# Reading the interface between a minibinder and a short-chain dehydrogenase

The starting design is a 75-residue minibinder that lays its strands against a helix of its target, a short-chain dehydrogenase from Amycolatopsis methanolica.

Target sequence: MINGSVDMARLKPVRDLDVETLRAVFETVVLAPVSLTRLMLPGMLERGSGALLYGFGSSAKNPEPVLAGGGAAQGSLRNDVLALRAAVAGTGVTAAGITIGALIRGSDAEKLFDASEEARRGFDPERVDPADLAEILWGMATTGEPAEQVVGV

Starting binder: MSIVYVVLELDENDKVKEKYKAESFEEIKELFNVEKIEKEKRPVNYIGFDVGFPVLGLYEFEKDGKKYRVFELEL

A model of the two together, with the target as the first chain:
Amino acid sequence: MINGSVDMARLKPVRDLDVETLRAVFETVVLAPVSLTRLMLPGMLERGSGALLYGFGSSAKNPEPVLAGGGAAQGSLRNDVLALRAAVAGTGVTAAGITIGALIRGSDAEKLFDASEEARRGFDPERVDPADLAEILWGMATTGEPAEQVVGV
Amino acid sequence: MSIVYVVLELDENDKVKEKYKAESFEEIKELFNVEKIEKEKRPVNYIGFDVGFPVLGLYEFEKDGKKYRVFELEL
């Protein structure tokens, strides 16, 4: 679980963040993806090929006052991914991040957004077709570029 | 939750030439007239879509000399 799920019960203002909440968020958002990377990376390096693609929420780069634990954890993972990418450069293995800041067409998130007049009144998010998303992911895996891909805003 | 399948047709350089959507493996088999769609067979290549992405699986098949990749996505 690279992106980690946003647990709505853990939405907290930054000034109310406690150590227990932060620890729990870090275990799912940072430690689990790092552990999986450590399991897979040796084999990829031995073979000289592989791609590790990590999903981020927009808070990895755009801090939000009400997702402090999530944003801190995703920012930490993002930094580790970029360091890993530099460390494996030239080996045939790539590491890269993708932020999906768009509503994926046909998703539960899109349906919930479209059903809410309140949400739609103040916000018009970008949307991405799942076929275009698959093409983006395939391109990242096969070319090793870019280091960070943002879809939507 | 919805599951959608995306079929990518690749050229000789592994670039995407065409894209298709389907609702099941059976629909893909009928559309492309293939009997078997297997998990991607590149054991030395790993595409890390299984760590927190909507990607449930990655599969492959070939038909008439063309290469295809199938993304199973949970929306």

Binder Val4, Val6, Leu8 and Leu10 on strand 1, with Arg69, Phe71 and Leu73 on strand 5, cover target Pro130, Ala131, Ala134 and Trp138. Alongside, binder Lys19 and Lys21 form salt bridges to target Asp129, Asp132 and Glu135, while binder Phe53 reaches a target strand around Leu53.

All structures and binding effects here come from computation, not experiment. Each variant is built on the best design so far, called the template, and its replacements carry forward only where stated.

## 1. R69M

Would R69M make the complex more or less stable?

Prediction: About equally stable. On binder strand 5, methionine rests against target Trp138 as arginine does. Both offer the ring a long, flexible chain, which suggests that this contact needs no positive charge.

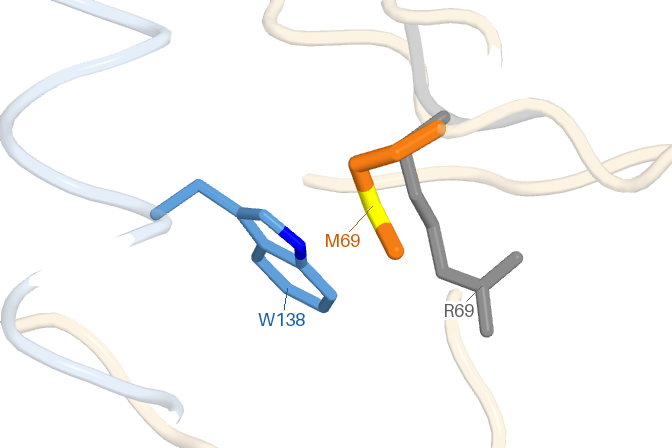
R69M beside target Trp138, with the old side chain gray, the new one orange and the target blue. Only one of the repeated predictions is pictured each time, with dashes for its possible hydrogen bonds; only those that persist from model to model count as bonds in the text.

## 2. D50M

Does D50M bring stronger binding than the template's?

Prediction: No; binding roughly matches the template. The binder's loop aspartate has no lasting contact, and methionine only grazes target Leu53 and Tyr54. The added hydrophobic surface probably stays too exposed to help.

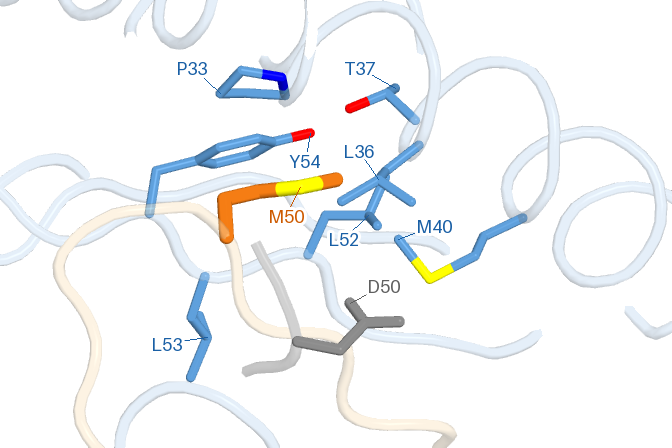
D50M near target Leu36, Met40, Leu53 and Tyr54, with the old binder overlaid on the new pose.

## 3. N45W+V51I

In which direction does N45W+V51I shift affinity?

Prediction: Neither; affinity is likely unchanged. Where binder Asn45 on strand 3 has no steady partner, tryptophan meets target Met1, Met40, Met44 and Leu52 and forms backbone hydrogen bonds with Ala51 and Leu53. In the binder's loop, Ile51 loses valine's faint contact with target Met1 and Asn3. The contacts do not explain why the extra packing yields no net gain.

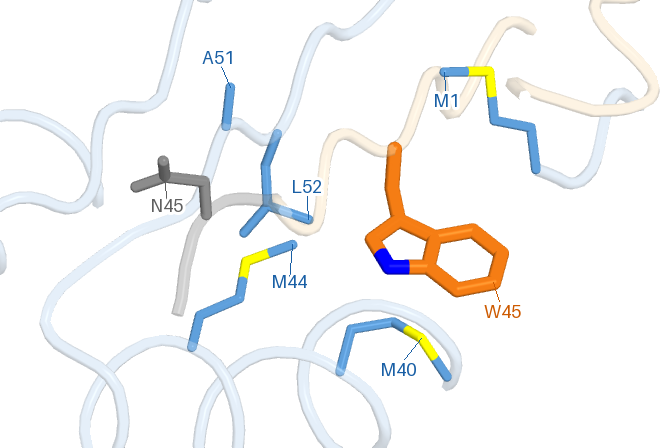
N45W among target Met1, Met40, Met44, Ala51 and Leu52, with the old binder overlaid on the new pose.

## 4. R42Q+G52N

Quick check on R42Q+G52N: gain, loss or wash?

Prediction: Wash. Both replacements lie in binder loops. Gln42 brushes target Arg47 and Ser49 where arginine has no settled contact, and Asn52 gives up glycine's slight touch on target Met1. These exchanges seem too marginal to matter.

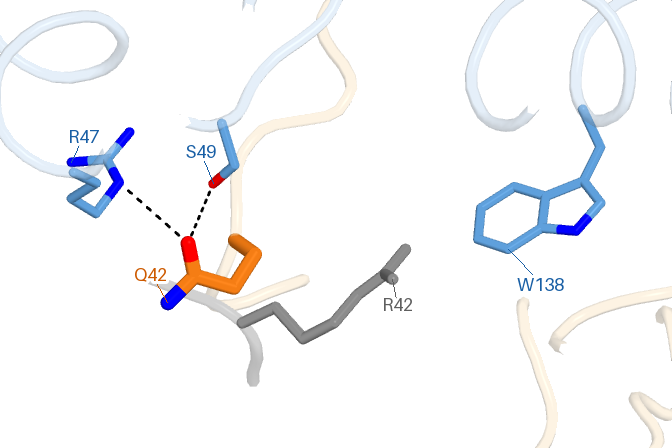
R42Q with target Arg47, Ser49 and Trp138.

## 5. M1S

Which way does binding move with M1S?

Prediction: Upward. The binder's first residue makes a backbone hydrogen bond to target Asp108 either way, and binder Val4 loses its contact with target Pro130, so the contacts do not explain the gain. A small polar side chain may simply suit the chain end. M1S joins the template.

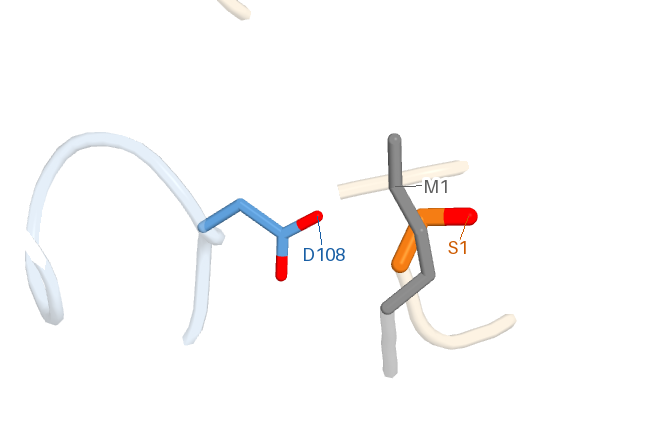
M1S next to target Asp108.

## 6. L75D

With L75D in the binder, is the complex more or less stable?

Prediction: Less stable. At the end of binder strand 5, leucine nestles against target Gly106, Ser107 and Pro130. Aspartate hydrogen-bonds to target Ser107 and the Ala109 backbone but leaves Gly106 and Pro130. The new bonds apparently fail to repay the lost packing and the cost of drawing a charge out of water.

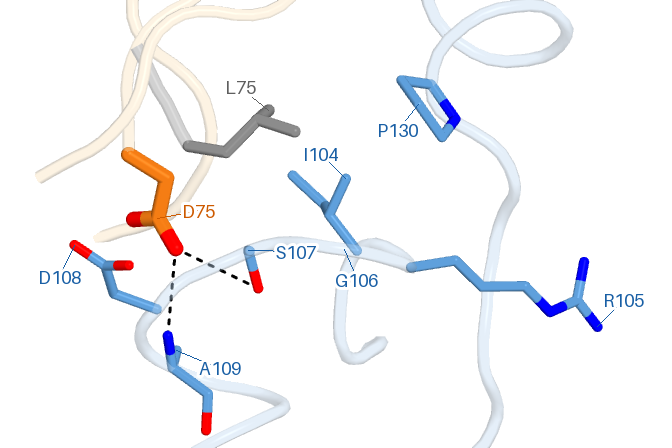
L75D beside target residues Ile104 through Ala109 and Pro130.

## 7. P43I

Does P43I strengthen binding?

Prediction: No; binding stays about level. In this template, the binder's loop Pro43 lies against target Met44 and Arg47 and shares a backbone hydrogen bond with Ala51. Isoleucine merely skims target Gly50 and Ala51, so proline's contacts appear dispensable here.

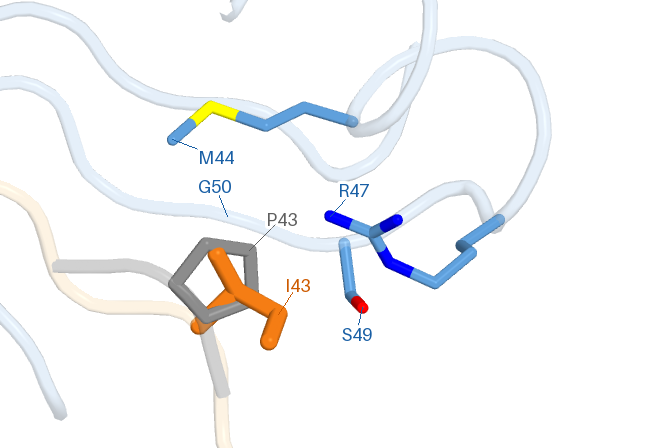
P43I with target Met44, Arg47, Ser49 and Gly50.

## 8. R69E

Which way does R69E shift affinity for the target?

Prediction: Neither way; affinity likely holds. Glutamate keeps arginine's contact with target Trp138 despite the reversed charge. Other contacts appear, including a hydrogen bond from binder Tyr46 to the backbone of target Leu137, without net benefit. As with methionine, charge at this position seems unimportant.

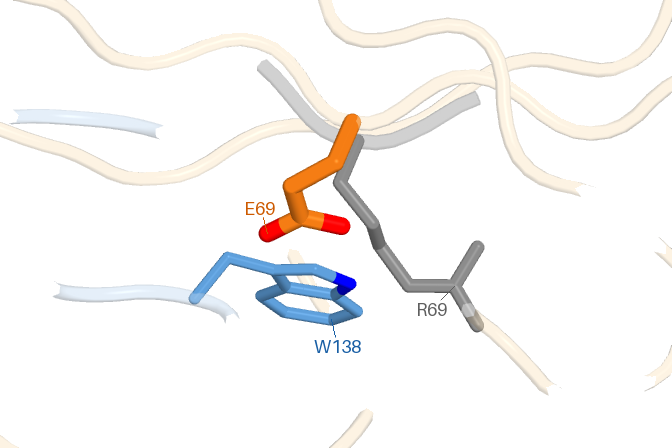
R69E beside target Trp138.

## 9. E40D+L56Q

Is E40D+L56Q a gain, a loss or a wash?

Prediction: A wash. Shortening the binder's loop Glu40 removes a glancing contact with target Trp138. On binder strand 4, Leu56 grazes target Met1 and Asn3, and glutamine only Met1. Both positions look peripheral in this template.

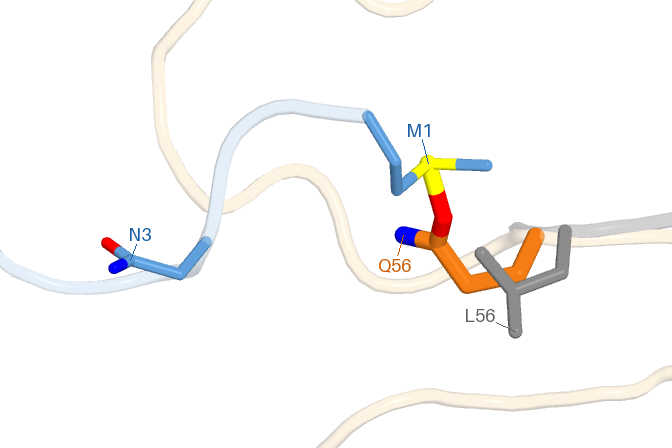
L56Q near target Met1 and Asn3.

## 10. F71Y

Where does binding go with F71Y?

Prediction: Sharply downward. Phe71 on binder strand 5 sits against target Ala134, Leu137 and Trp138. With tyrosine, the complex cannot be modelled reliably, so its contacts are unknown. A plausible inference is that this nonpolar patch offers the added hydroxyl neither room nor a partner.

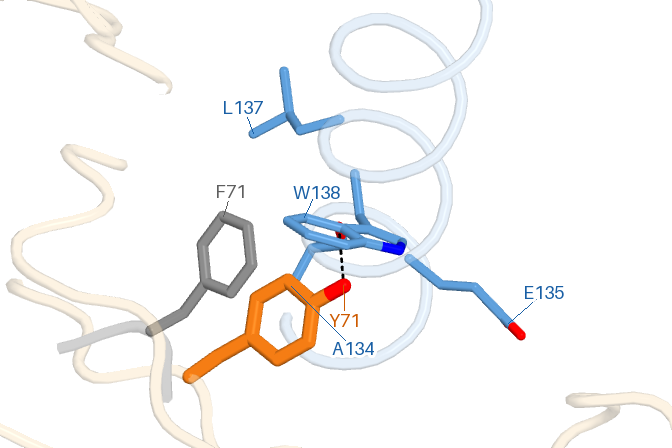
F71Y with target Ala134, Glu135, Leu137 and Trp138.

## 11. V16Y

Would V16Y leave the complex more or less stable?

Prediction: Much less stable. In this binder loop, valine and tyrosine both contact target Glu135, but with tyrosine, binder Lys19 no longer lies against that glutamate. The bulky ring may crowd the charged edge of the interface, though so small a contact change hardly explains so large a drop.

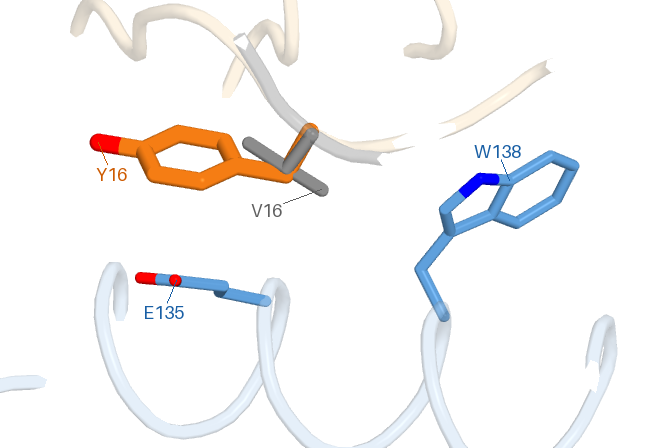
V16Y beside target Glu135 and Trp138.

## 12. N45T+P54D

Does N45T+P54D give stronger binding than the template's?

Prediction: Yes, stronger binding results. Binder Thr45 keeps the backbone hydrogen bonds that asparagine makes in this template to target Ala51 and Leu53, and adds contact with Leu52. On binder strand 4, Asp54 drops proline's light touch on target Asn3. Elsewhere, binder Ser2 bonds to the backbone of target Gly106, and binder Glu40 and Arg42 settle against target Trp138.

Threonine favors strand geometry and may steady the pairing between the chains, but neither replacement can be credited alone. Both join the template.

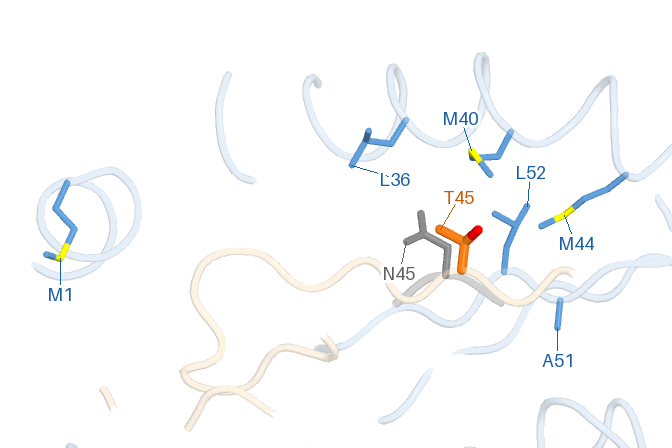
N45T with target Met40, Met44, Ala51 and Leu52.

## 13. V44I+T45I

In which direction does V44I+T45I move affinity?

Prediction: Neither; affinity is likely the same. On binder strand 3, Ile44 retains valine's contacts with target Ala51 and Ala141 and adds Trp138. Binder Ile45 trades target Leu52 for Met40 and Met44, keeping its backbone bonds. Old and new residues are all beta-branched and probably support the strand similarly.

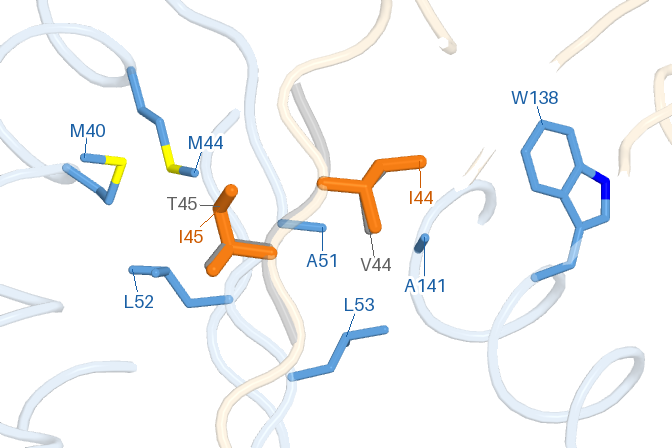
V44I+T45I among target Met40, Met44, Ala51, Leu52, Leu53, Trp138 and Ala141.

## 14. F53Y+F71H

Quick check on F53Y+F71H: gain, loss or wash?

Prediction: Loss. The binder's loop Phe53 now sits among target Ile100, Ile104, Leu133 and Leu137. Tyrosine exchanges Ile100 for Pro130 and hydrogen-bonds to the target backbone at Pro130 and Ala134. Binder His71 keeps target Ala134 but loses phenylalanine's contacts with Leu137 and Trp138. More polar rings seem ill suited to this hydrophobic surface, although either replacement could be responsible.

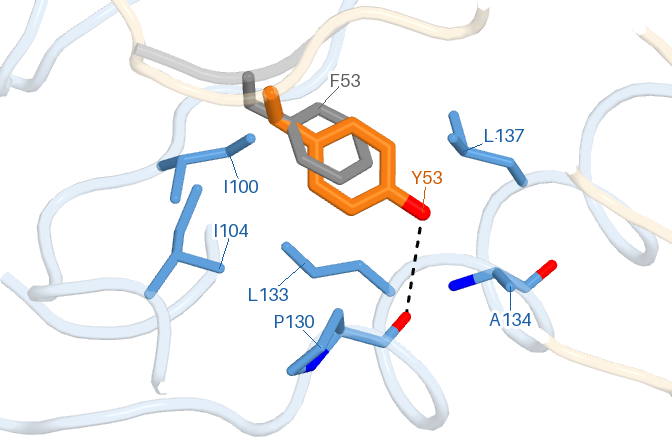
F53Y among target Ile100, Ile104, Pro130, Leu133, Ala134 and Leu137.

## 15. E40Q+R69Q

Which direction does binding take with E40Q+R69Q?

Prediction: It stays about flat. Binder Gln40 touches target Trp138 more lightly than glutamate does, while binder Gln69 preserves arginine's contact with the ring. Neither charge appears essential.

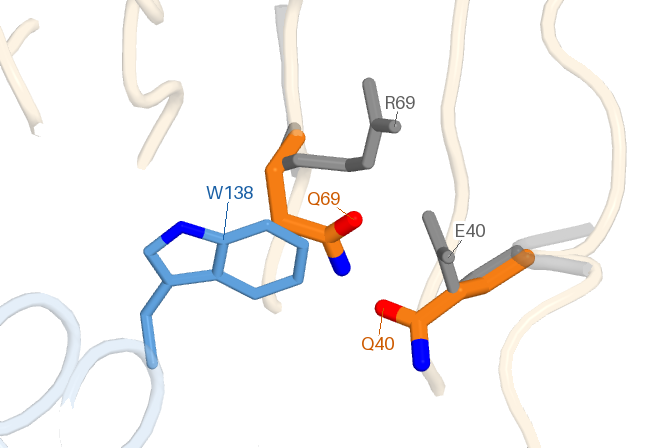
E40Q+R69Q around target Trp138.

## 16. V6D+T45N

If V6D+T45N goes into the binder, is the complex more or less stable?

Prediction: Far less stable. Val6 on binder strand 1 covers target Ala131 and Ala134. Aspartate stays on Ala131 and bonds to its backbone, but sits close to the like charge of target Asp129. Binder Leu8 also loses target Ala134 and Trp138. Binder Asn45 keeps the backbone pairing while exchanging target Leu52 for Met40 and Met44.

Repulsion and lost packing are plausible causes, but the variant also undoes half of an earlier favorable pair, so the blame cannot be assigned to V6D alone.

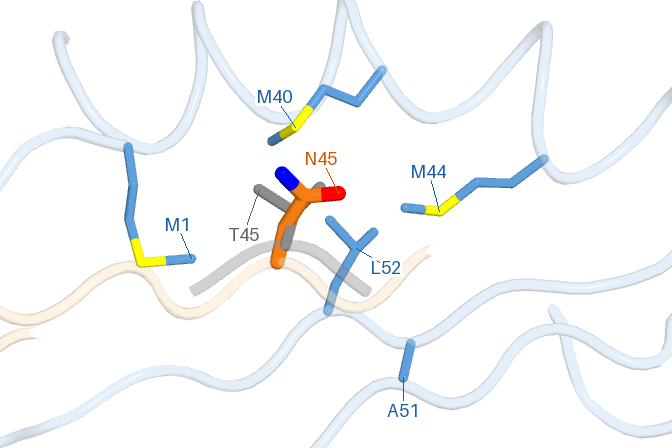
T45N with target Met1, Met40, Met44, Ala51 and Leu52.

## 17. T45E+F49P

Does T45E+F49P tighten binding?

Prediction: No; binding is about the same as the template's. Binder Glu45 holds the backbone bonds to target Ala51 and Leu53, its side chain meeting Met40 instead of Leu52. In the following binder loop, Phe49 spans target Thr28, Ala32, Pro33 and Leu36, whereas proline reaches Val29 and Pro33. The preserved backbone pairing may be why such different side chains are tolerated.

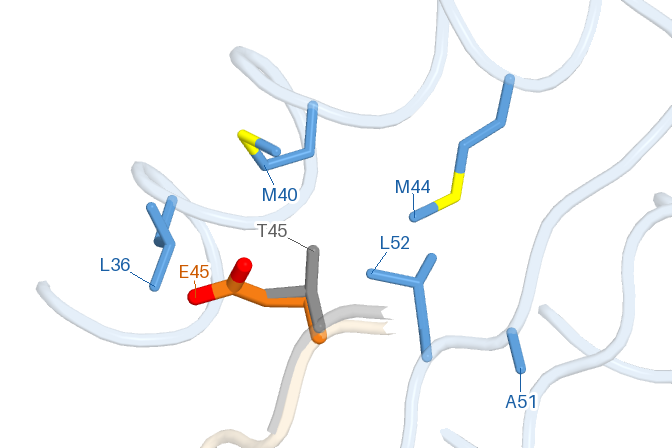
T45E with target Leu36, Met40, Met44, Ala51 and Leu52.

## The best design and what the target wants

The best design is variant 12, which carries M1S+N45T+P54D. It is predicted to bind far better than the starting design, and its interface is modelled with confidence.

Final binder: SSIVYVVLELDENDKVKEKYKAESFEEIKELFNVEKIEKEKRPVTYIGFDVGFDVLGLYEFEKDGKKYRVFELEL

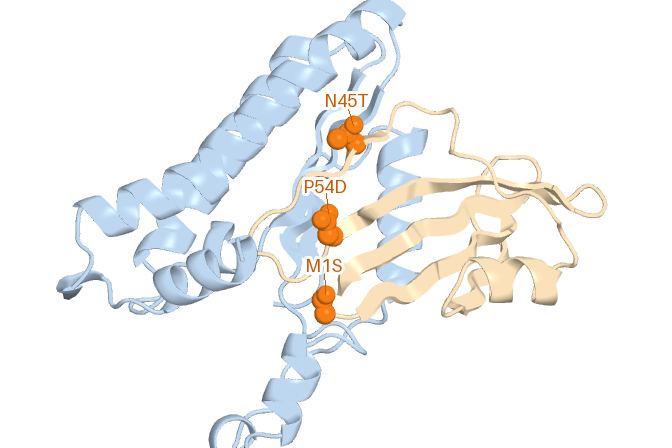
The final complex, with the target pale blue, the binder pale orange and the side chains changed by M1S+N45T+P54D as orange spheres.

The predictions favor a nonpolar binder face against the target helix from Pro130 to Trp138 and the surface beside it. The clearest preferences are phenylalanine at binder position 71, where even an added hydroxyl is very costly, and leucine over aspartate at 75. Paired replacements also argue, less directly, for keeping binder Val6 and Phe53. Along the helix's acidic edge, the favored design keeps a compact Val16 and the salt bridges of its Lys19 and Lys21.

In the modelled complex, binder Pro43, Thr45 and Ile47 also pair through their backbones with target Ala51, Leu53 and Gly55. Threonine at binder position 45 is favored together with Asp54, though isoleucine and glutamate are tolerated in the combinations tried. Serine is preferred to methionine at the binder's first position, while position 69 accepts positive, negative and neutral side chains.

The predictions discourage polar groups on the hydrophobic patches, even when they add hydrogen bonds, along with a bulky ring at binder position 16 and, probably, negative charge near target Asp129.